# Side-chain replacements in a nanobody against a secreted alphaproteobacterial protein

The target, a secreted protein from Alphaproteobacteria or possibly one domain of it: MIELFFVACLLTDPQACTDHSLLFEEQNGLFTCMLQGQNELARWSQTHPTVQVREWKCRYADQDERKA

The starting nanobody: QVQLQESGGGLVAAGGSLRLSCAASGNTSNIEETGWYRQAPGKERELVASISRYGTTYYADSVKGRFTISRDNAKNTVYLAMASLKPEDTAVYYCAAIVLPDEPSEGTYSLQRIYWGQGTQVTVSS

In silico complex, binder last:
């Protein structure tokens, strides 16, 4: 699984932010997520008009154990 | 920042072989994944192959069994070995690398960046 991780913050309070994730099947590694990510987040934002996406990254969903 | 330099392109007869090289320089320790894209005239750019920092590889269906991606960490170089070339493989081939960004930009931005080489032409004649 590929995770598109992002932070979205309220338009009325730019310091009020929450973390979000979209999950995709692992196809063509991280490049597909990186190239489609802005389009996917634009689509997500159309249904979440009170927030703005600030920053985002793509990662393999089962990689968190490697940070230790 | 990372700079990518492609080499190894050229003109080859159908059924022939080429090996593309992508040499990386600059801050290469943060490269997460390196890959090759190609773009034929009038077509969209497509991913051909990629290799992660852990050695996991991906191939487009159109090149599976004919192309092999590999990496030499000592040289910071990624290779694309292309065999059994067909005229439809004719394109500009671009090396690309996914890297953790150092600095945020205004507005919405990725925490990762894709760096691109300038491209190398591969032409396969019938």
């Amino acid at each position: 699984m590929i995770e598109l991780f992002f932070v979205a913050c309220l338009l009325t309070d730019p310091q009020a932010c929450t973390d979000h994730s979209l999950l995709f099947e692992e196809q063509n590694g991280l490049f597909t997520c990186m190239l489609q990510g802005q389009n996917e987040l634009a689509r997500w934002s159309q249904t979440h008009p009170t927030v703005q996406v600030r920053e985002w990254k793509c990662r393999y969903a089962d990689q968190d154990e490697r940070k230790a | 920042q990372v700079q990518l330099q492609e080499s190894g392109g050229g003109l080859v007869a159908a059924g022939g072989s080429l090996r593309l090289s992508c040499a990386a320089s600059g801050n290469t320790s943060n490269i997460e994944e390196t890959g090759w894209y190609r773009q034929a005239p009038g077509k969209e750019r497509e991913l051909v192959a990629s290799i992660s920092r852990y050695g996991t590889t991906y191939y487009a269906d159109s090149v599976k069994g004919r192309f092999t991606i590999s990496r030499d960490n000592a040289k910071n170089t990624v290779y694309l070995a292309m065999a059994s070339l067909k005229p439809e493989d004719t394109a500009v081939y671009y090396c690309a690398a996914i890297v953790l960004p150092d600095e945020p930009s205004e507005g919405t931005y990725s925490l990762q960046r894709i760096y691109w080489g300038q491209g190398t032409q591969v032409t396969v004649s019938s």

The site spans a target loop (E26 to G29), helical residues (L30, F31, M34, L35, Q38, R66 and K67) and strand residues (V53 to C58, and Y60). Numbering runs sequentially along each chain, with no antibody scheme. All structures and outcomes here are model predictions rather than measurements. Each variant is compared with the parent sequence, meaning the best design up to that point.

## Y58→L

Binder Y58, in CDR2, has no assignable contacts, because the starting nanobody has no reliable pose. Here Y58→L keeps predicted binding steady. The leucine only grazes target E26 and G29, apparently too little to matter, and the tyrosine stays.

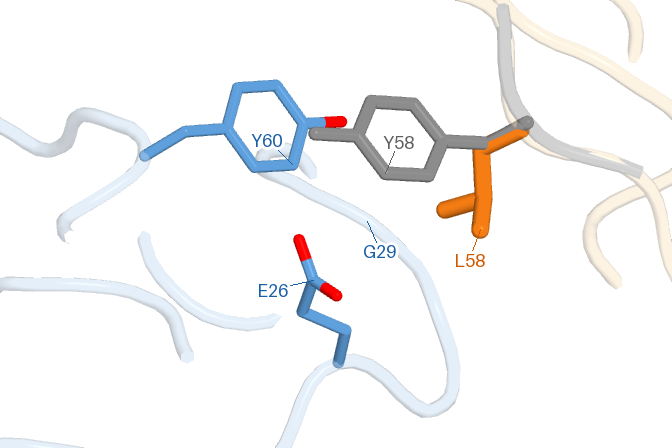
Y58→L near target E26, G29 and Y60, with the old binder laid onto the new pose, the old side chain gray, the new one orange and target residues blue. These views use one predicted model apiece and draw its polar contacts as dashes; some don't hold up in repeat predictions, and the text doesn't count them.

## S110→A

Binder S110, in CDR3, likewise has no defined partner yet. For S110→A, the prediction is improved binding. The alanine packs against target W56, and a methyl group plausibly suits that indole better than a hydroxyl that prefers water. This variant becomes the parent sequence.

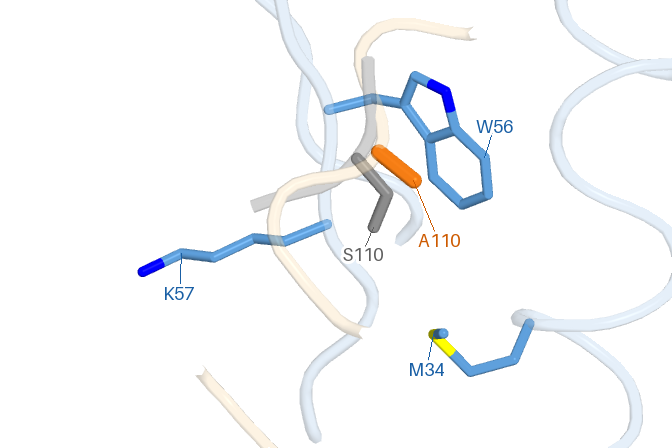
S110→A with target M34, W56 and K57.

## G35→M and S52→T

Binder G35, in CDR1, brushes target F31, while S52, in CDR2, rests against target Y60. With G35→M and S52→T, the binder likely ranks below the parent sequence. No dependable pose remains. Methionine may crowd F31, but the pair cannot separate that from threonine's effect, and neither is kept.

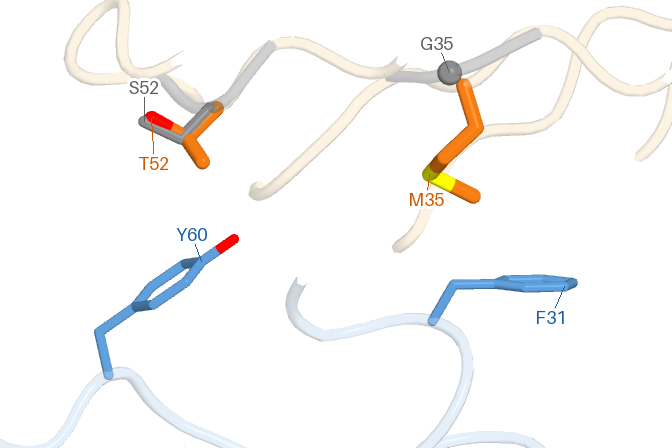
S52→T and G35→M with target F31 and Y60.

## S50→L and A97→G

Binder S50, in CDR2, lies against target F31, which A97 in CDR3 only just reaches. Here S50→L with A97→G lowers predicted binding sharply. The model can no longer place the binder with confidence. Leucine may be too large beside F31, or glycine may loosen the base of CDR3. Both are dropped.

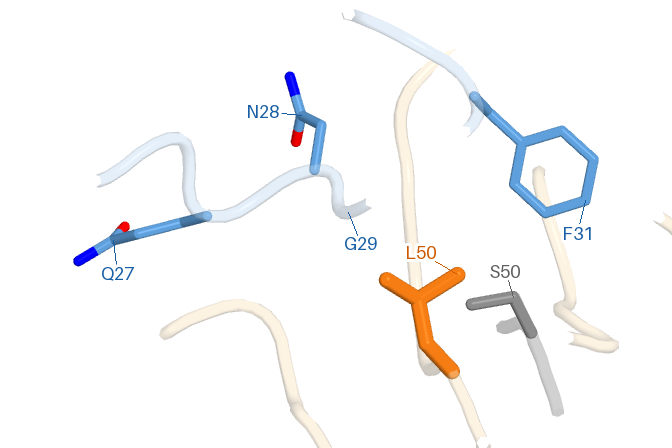
S50→L with target Q27, N28, G29 and F31.

## S52→N and Y109→P

Binder S52 contacts target Y60. Y109, in CDR3, lies along target V53 and R54 and makes a backbone-to-backbone hydrogen bond with W56. The call for S52→N with Y109→P is weaker predicted binding, and the pose becomes uncertain. Proline lacks an amide hydrogen and restricts the backbone, so it could disrupt the strand pairing, though asparagine may contribute too. The parent sequence stands.

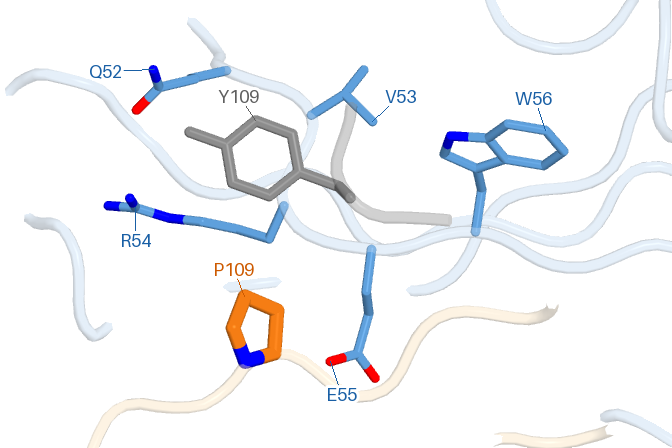
Y109→P, laid onto the earlier design's pose, with target Q52, V53, R54, E55 and W56.

## S52→E and Y109→I

The same binder positions change again: S52 on target Y60, and Y109 on the V53 to W56 strand. With S52→E and Y109→I, the binder likely ranks above the parent sequence.

E52 keeps the Y60 contact and adds a salt bridge to target R66. I109 packs on R54 and W56 and preserves the backbone bond, in keeping with isoleucine's preference for strands. Elsewhere, binder Y54 now meets target K67, T56 hydrogen-bonds to R66, and Y58 to E26. Either replacement could drive the gain, and both are carried forward.

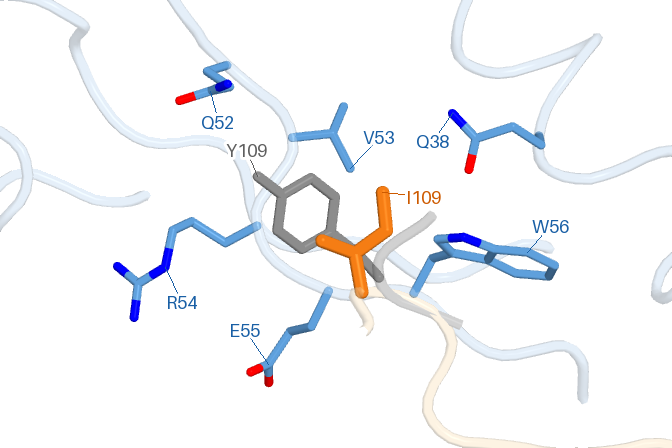
Y109→I with target Q38, Q52, V53, R54, E55 and W56.

## R113→A

Binder R113, in CDR3, makes only glancing contact with target M34. Here R113→A leaves predicted binding about level. Alanine grazes M34 too, suggesting that the long charged side chain adds little. Nearby, binder T108 gains contact with target V53, and I109 trades its packing on R54 and W56 for a backbone bond to R54. Binder Y58 loses its hydrogen bond to target E26. The arginine is retained.

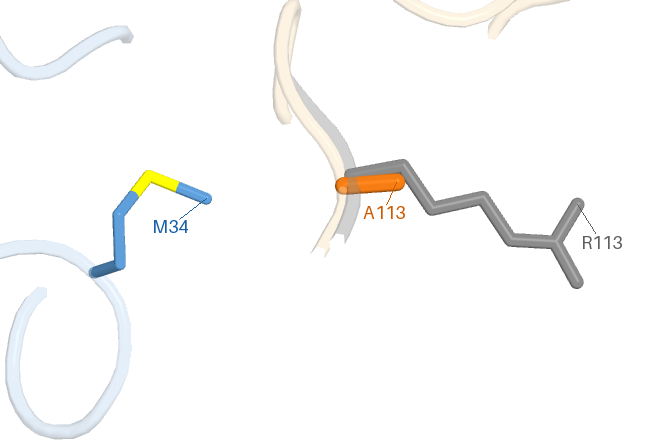
R113→A with target M34.

## S50→V and A110→I

Binder S50 sits on target F31, and A110 on target W56. For S50→V with A110→I, predicted binding is greatly weakened, and no convincing pose emerges. Both replacements put branched bulk where a small residue meets an aromatic ring, so either could force the surfaces apart. Neither is adopted.

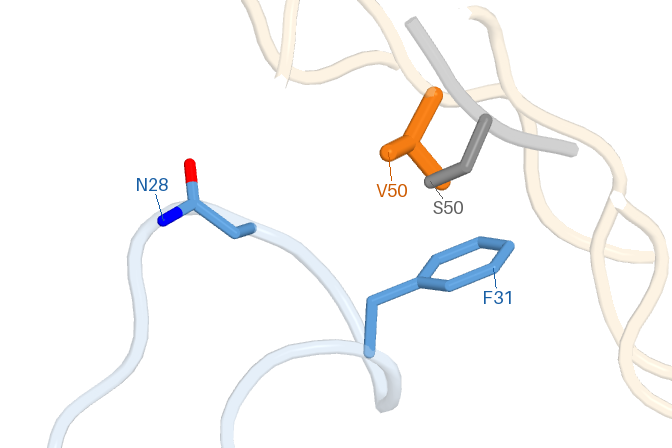
S50→V with target N28 and F31.

## Y54→R and I98→L

Binder Y54, in CDR2, lies against target R66 and K67, while I98, in CDR3, covers target L30, F31 and M34. With Y54→R and I98→L, the binder likely ranks far below the parent sequence. Its placement becomes unreliable. Arginine brings positive charge toward two basic residues, and leucine alters the shape offered to the hydrophobic patch. This pair cannot apportion the loss, and it is discarded.

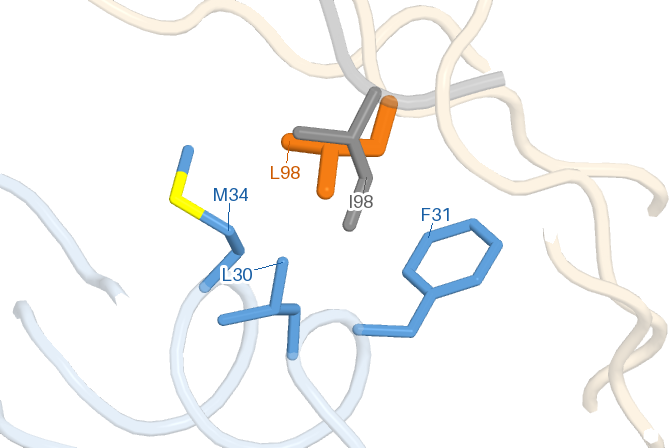
I98→L with target L30, F31 and M34.

## Y54→Q

This variant changes only binder Y54, the ring against target R66 and K67. Here Y54→Q lowers predicted binding steeply and leaves the pose unresolved. Glutamine is neutral, so repulsion cannot be the explanation. More likely, the long basic side chains need a broad aromatic face to lie against. The tyrosine stays.

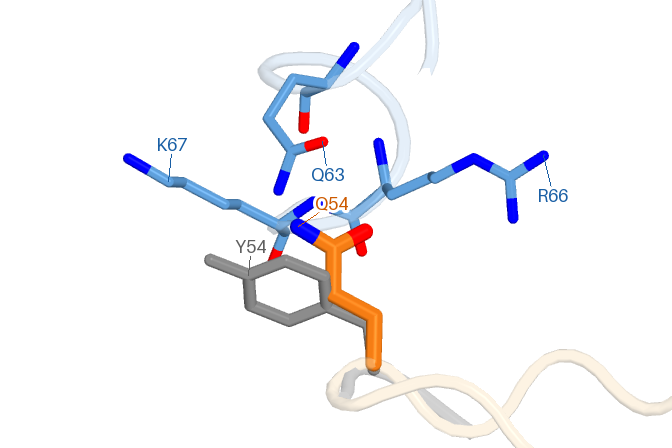
Y54→Q, laid onto the earlier design's pose, with target Q63, R66 and K67.

## Y54→R

Arginine now replaces binder Y54, the partner of target R66 and K67, with I98 left intact. The prediction is much weaker binding. R54 finds no stable contact. Binder E52 and T56 lose their bonds to R66, and E33 leaves target G29, while Y58 picks up target Q27.

Losing the ring, perhaps compounded by like charges, seems to unsettle the CDR2 network, and the variant is set aside. Since arginine alone suffices for a large drop, the earlier pair says little about I98→L.

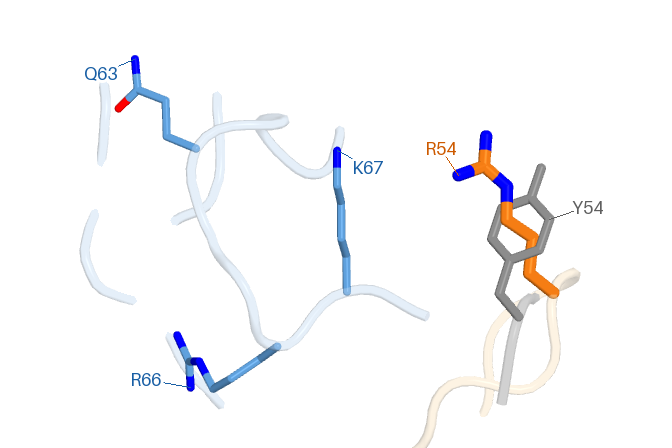
Y54→R with target Q63, R66 and K67.

## S50→Y

Binder S50, which touches target F31, is now replaced alone. With S50→Y, the binder likely ranks far below the parent sequence.

The tyrosine does make contacts, packing on target N28 and G29 and hydrogen-bonding to the E26 backbone. However, binder Y58 gives up E26 for Q27, and framework Y37 loses target L35. The large ring appears to win its contacts at its neighbours' expense. Serine stays, and the leucine and valine variants are also consistent with limited room here.

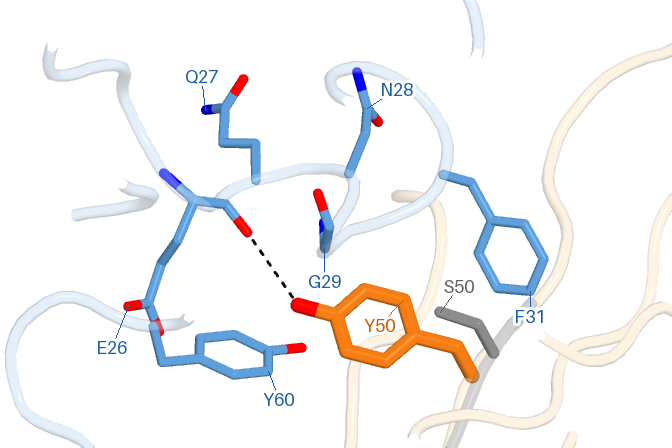
S50→Y with target E26, Q27, N28, G29, F31 and Y60.

## E52→D and Y54→V

Binder E52 touches target Y60 and pairs with R66, while Y54 lies on R66 and K67. Here E52→D with Y54→V lowers predicted binding heavily, leaving no trustworthy pose. Aspartate may be too short for the salt bridge, but losing the ring at 54 could explain the result by itself. Neither is kept.

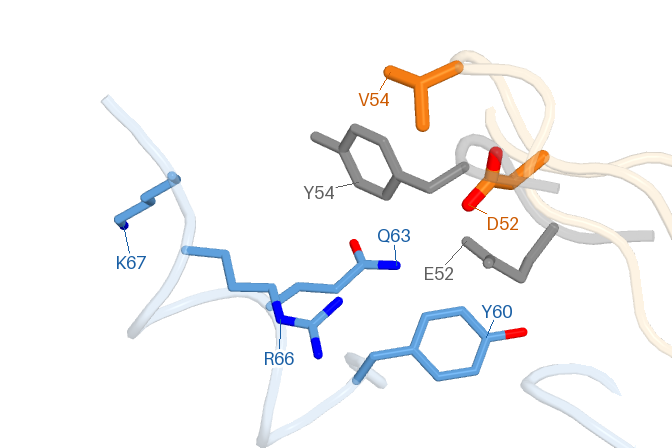
E52→D and Y54→V with target Y60, Q63, R66 and K67.

## G35→M

Binder G35, in faint contact with target F31, is now changed on its own. The call for G35→M is a large loss of predicted binding, again without a settled pose. The glycine's value probably lies in the room it leaves for F31, which methionine would fill. Glycine remains.

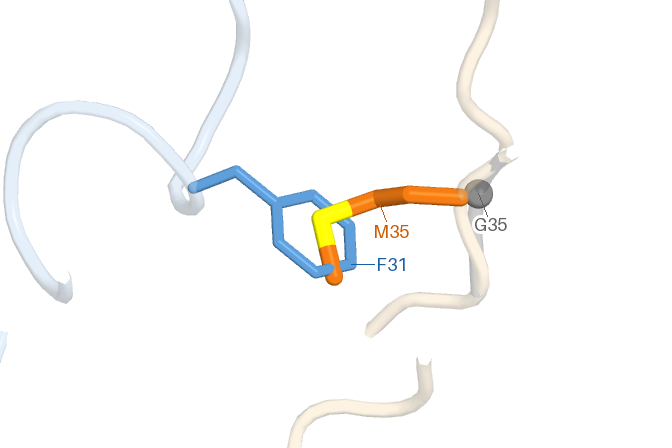
G35→M, laid onto the earlier design's pose, with target F31.

## P101→L and E106→P

Binder P101 and E106 are in CDR3, and neither has a persistent target contact. With P101→L and E106→P, the binder likely ranks above the parent sequence.

The new residues make no lasting contact either. Instead, binder P104 now packs on target E55, and T108 gains backbone hydrogen bonds to Q38 and W56. Binder Y37 loses target L35, and L111 loses its packing on W56. Moving a proline may reshape the loop to fit the strand, though that is an indirect inference and neither replacement is isolated. Both enter the parent sequence.

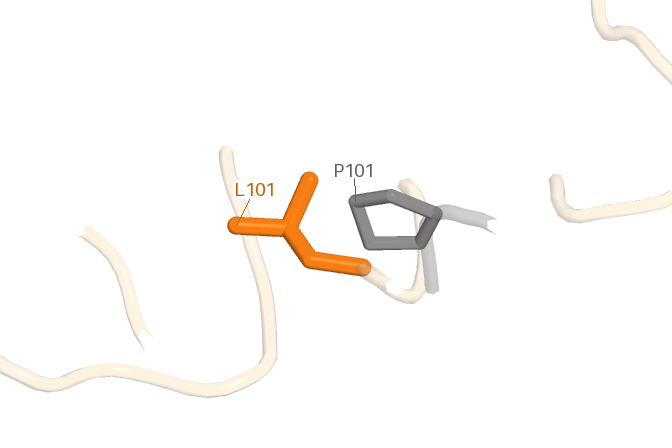
P101→L, with no target residue close enough to be drawn.

## Y58→H and P104→D

Binder Y58 hydrogen-bonds to target E26 and R66 and packs on E26, G29 and Y60. P104 rests on target E55. Here Y58→H with P104→D lowers predicted binding.

H58 touches G29 and bonds to Y60 and the E26 backbone, but misses R66. D104 has no stable partner, perhaps because E55 repels it. Binder T56 loses its bond to R66, and T108 its backbone bonds. Binder E52 gains a bond to Y60 but sits near the like-charged E26, and L111 regains its packing on W56. Either replacement could be responsible, and both are dropped.

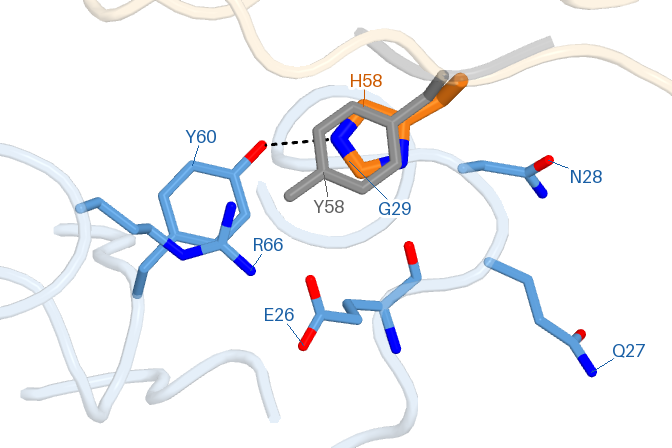
Y58→H with target E26, Q27, N28, G29, Y60 and R66.

## The final design and what the target favors

The best design overall carries S52→E, P101→L, E106→P, Y109→I and S110→A. It is predicted to bind far better than the start, with moderate confidence in the modelled interface.

Its sequence: QVQLQESGGGLVAAGGSLRLSCAASGNTSNIEETGWYRQAPGKERELVASIERYGTTYYADSVKGRFTISRDNAKNTVYLAMASLKPEDTAVYYCAAIVLLDEPSPGTIALQRIYWGQGTQVTVSS

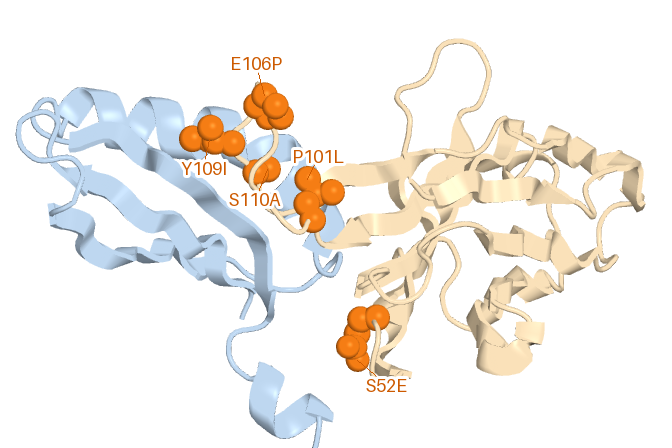
The whole final complex, with the target pale blue, the binder pale orange and side chains that differ from the start as orange spheres.

The predictions favor a binder that engages three areas. At the hydrophobic helix face, binder I98 and I114 cover target F31 and M34, with Y37, L47 and A96 also around F31. Binder positions 35 and 50 seem to need small residues, glycine and serine, and added bulk there is best avoided.

Along the target strand, binder I109 and L111 pair their backbones with W56, and Q112 bonds to the C58 backbone. The favored arrangement has a strand-friendly residue at 109 rather than proline, and a small nonpolar one at 110. The preceding loop does best with prolines at 104 and 106 and leucine at 101, though none is tested alone.

Around target Y60, R66 and K67, the predictions favor glutamate at binder 52, tyrosine at 54, and hydrogen-bonding partners such as T56 and Y58. The ring at 54 has the firmest support, since every variant that removes it is predicted to bind far more weakly.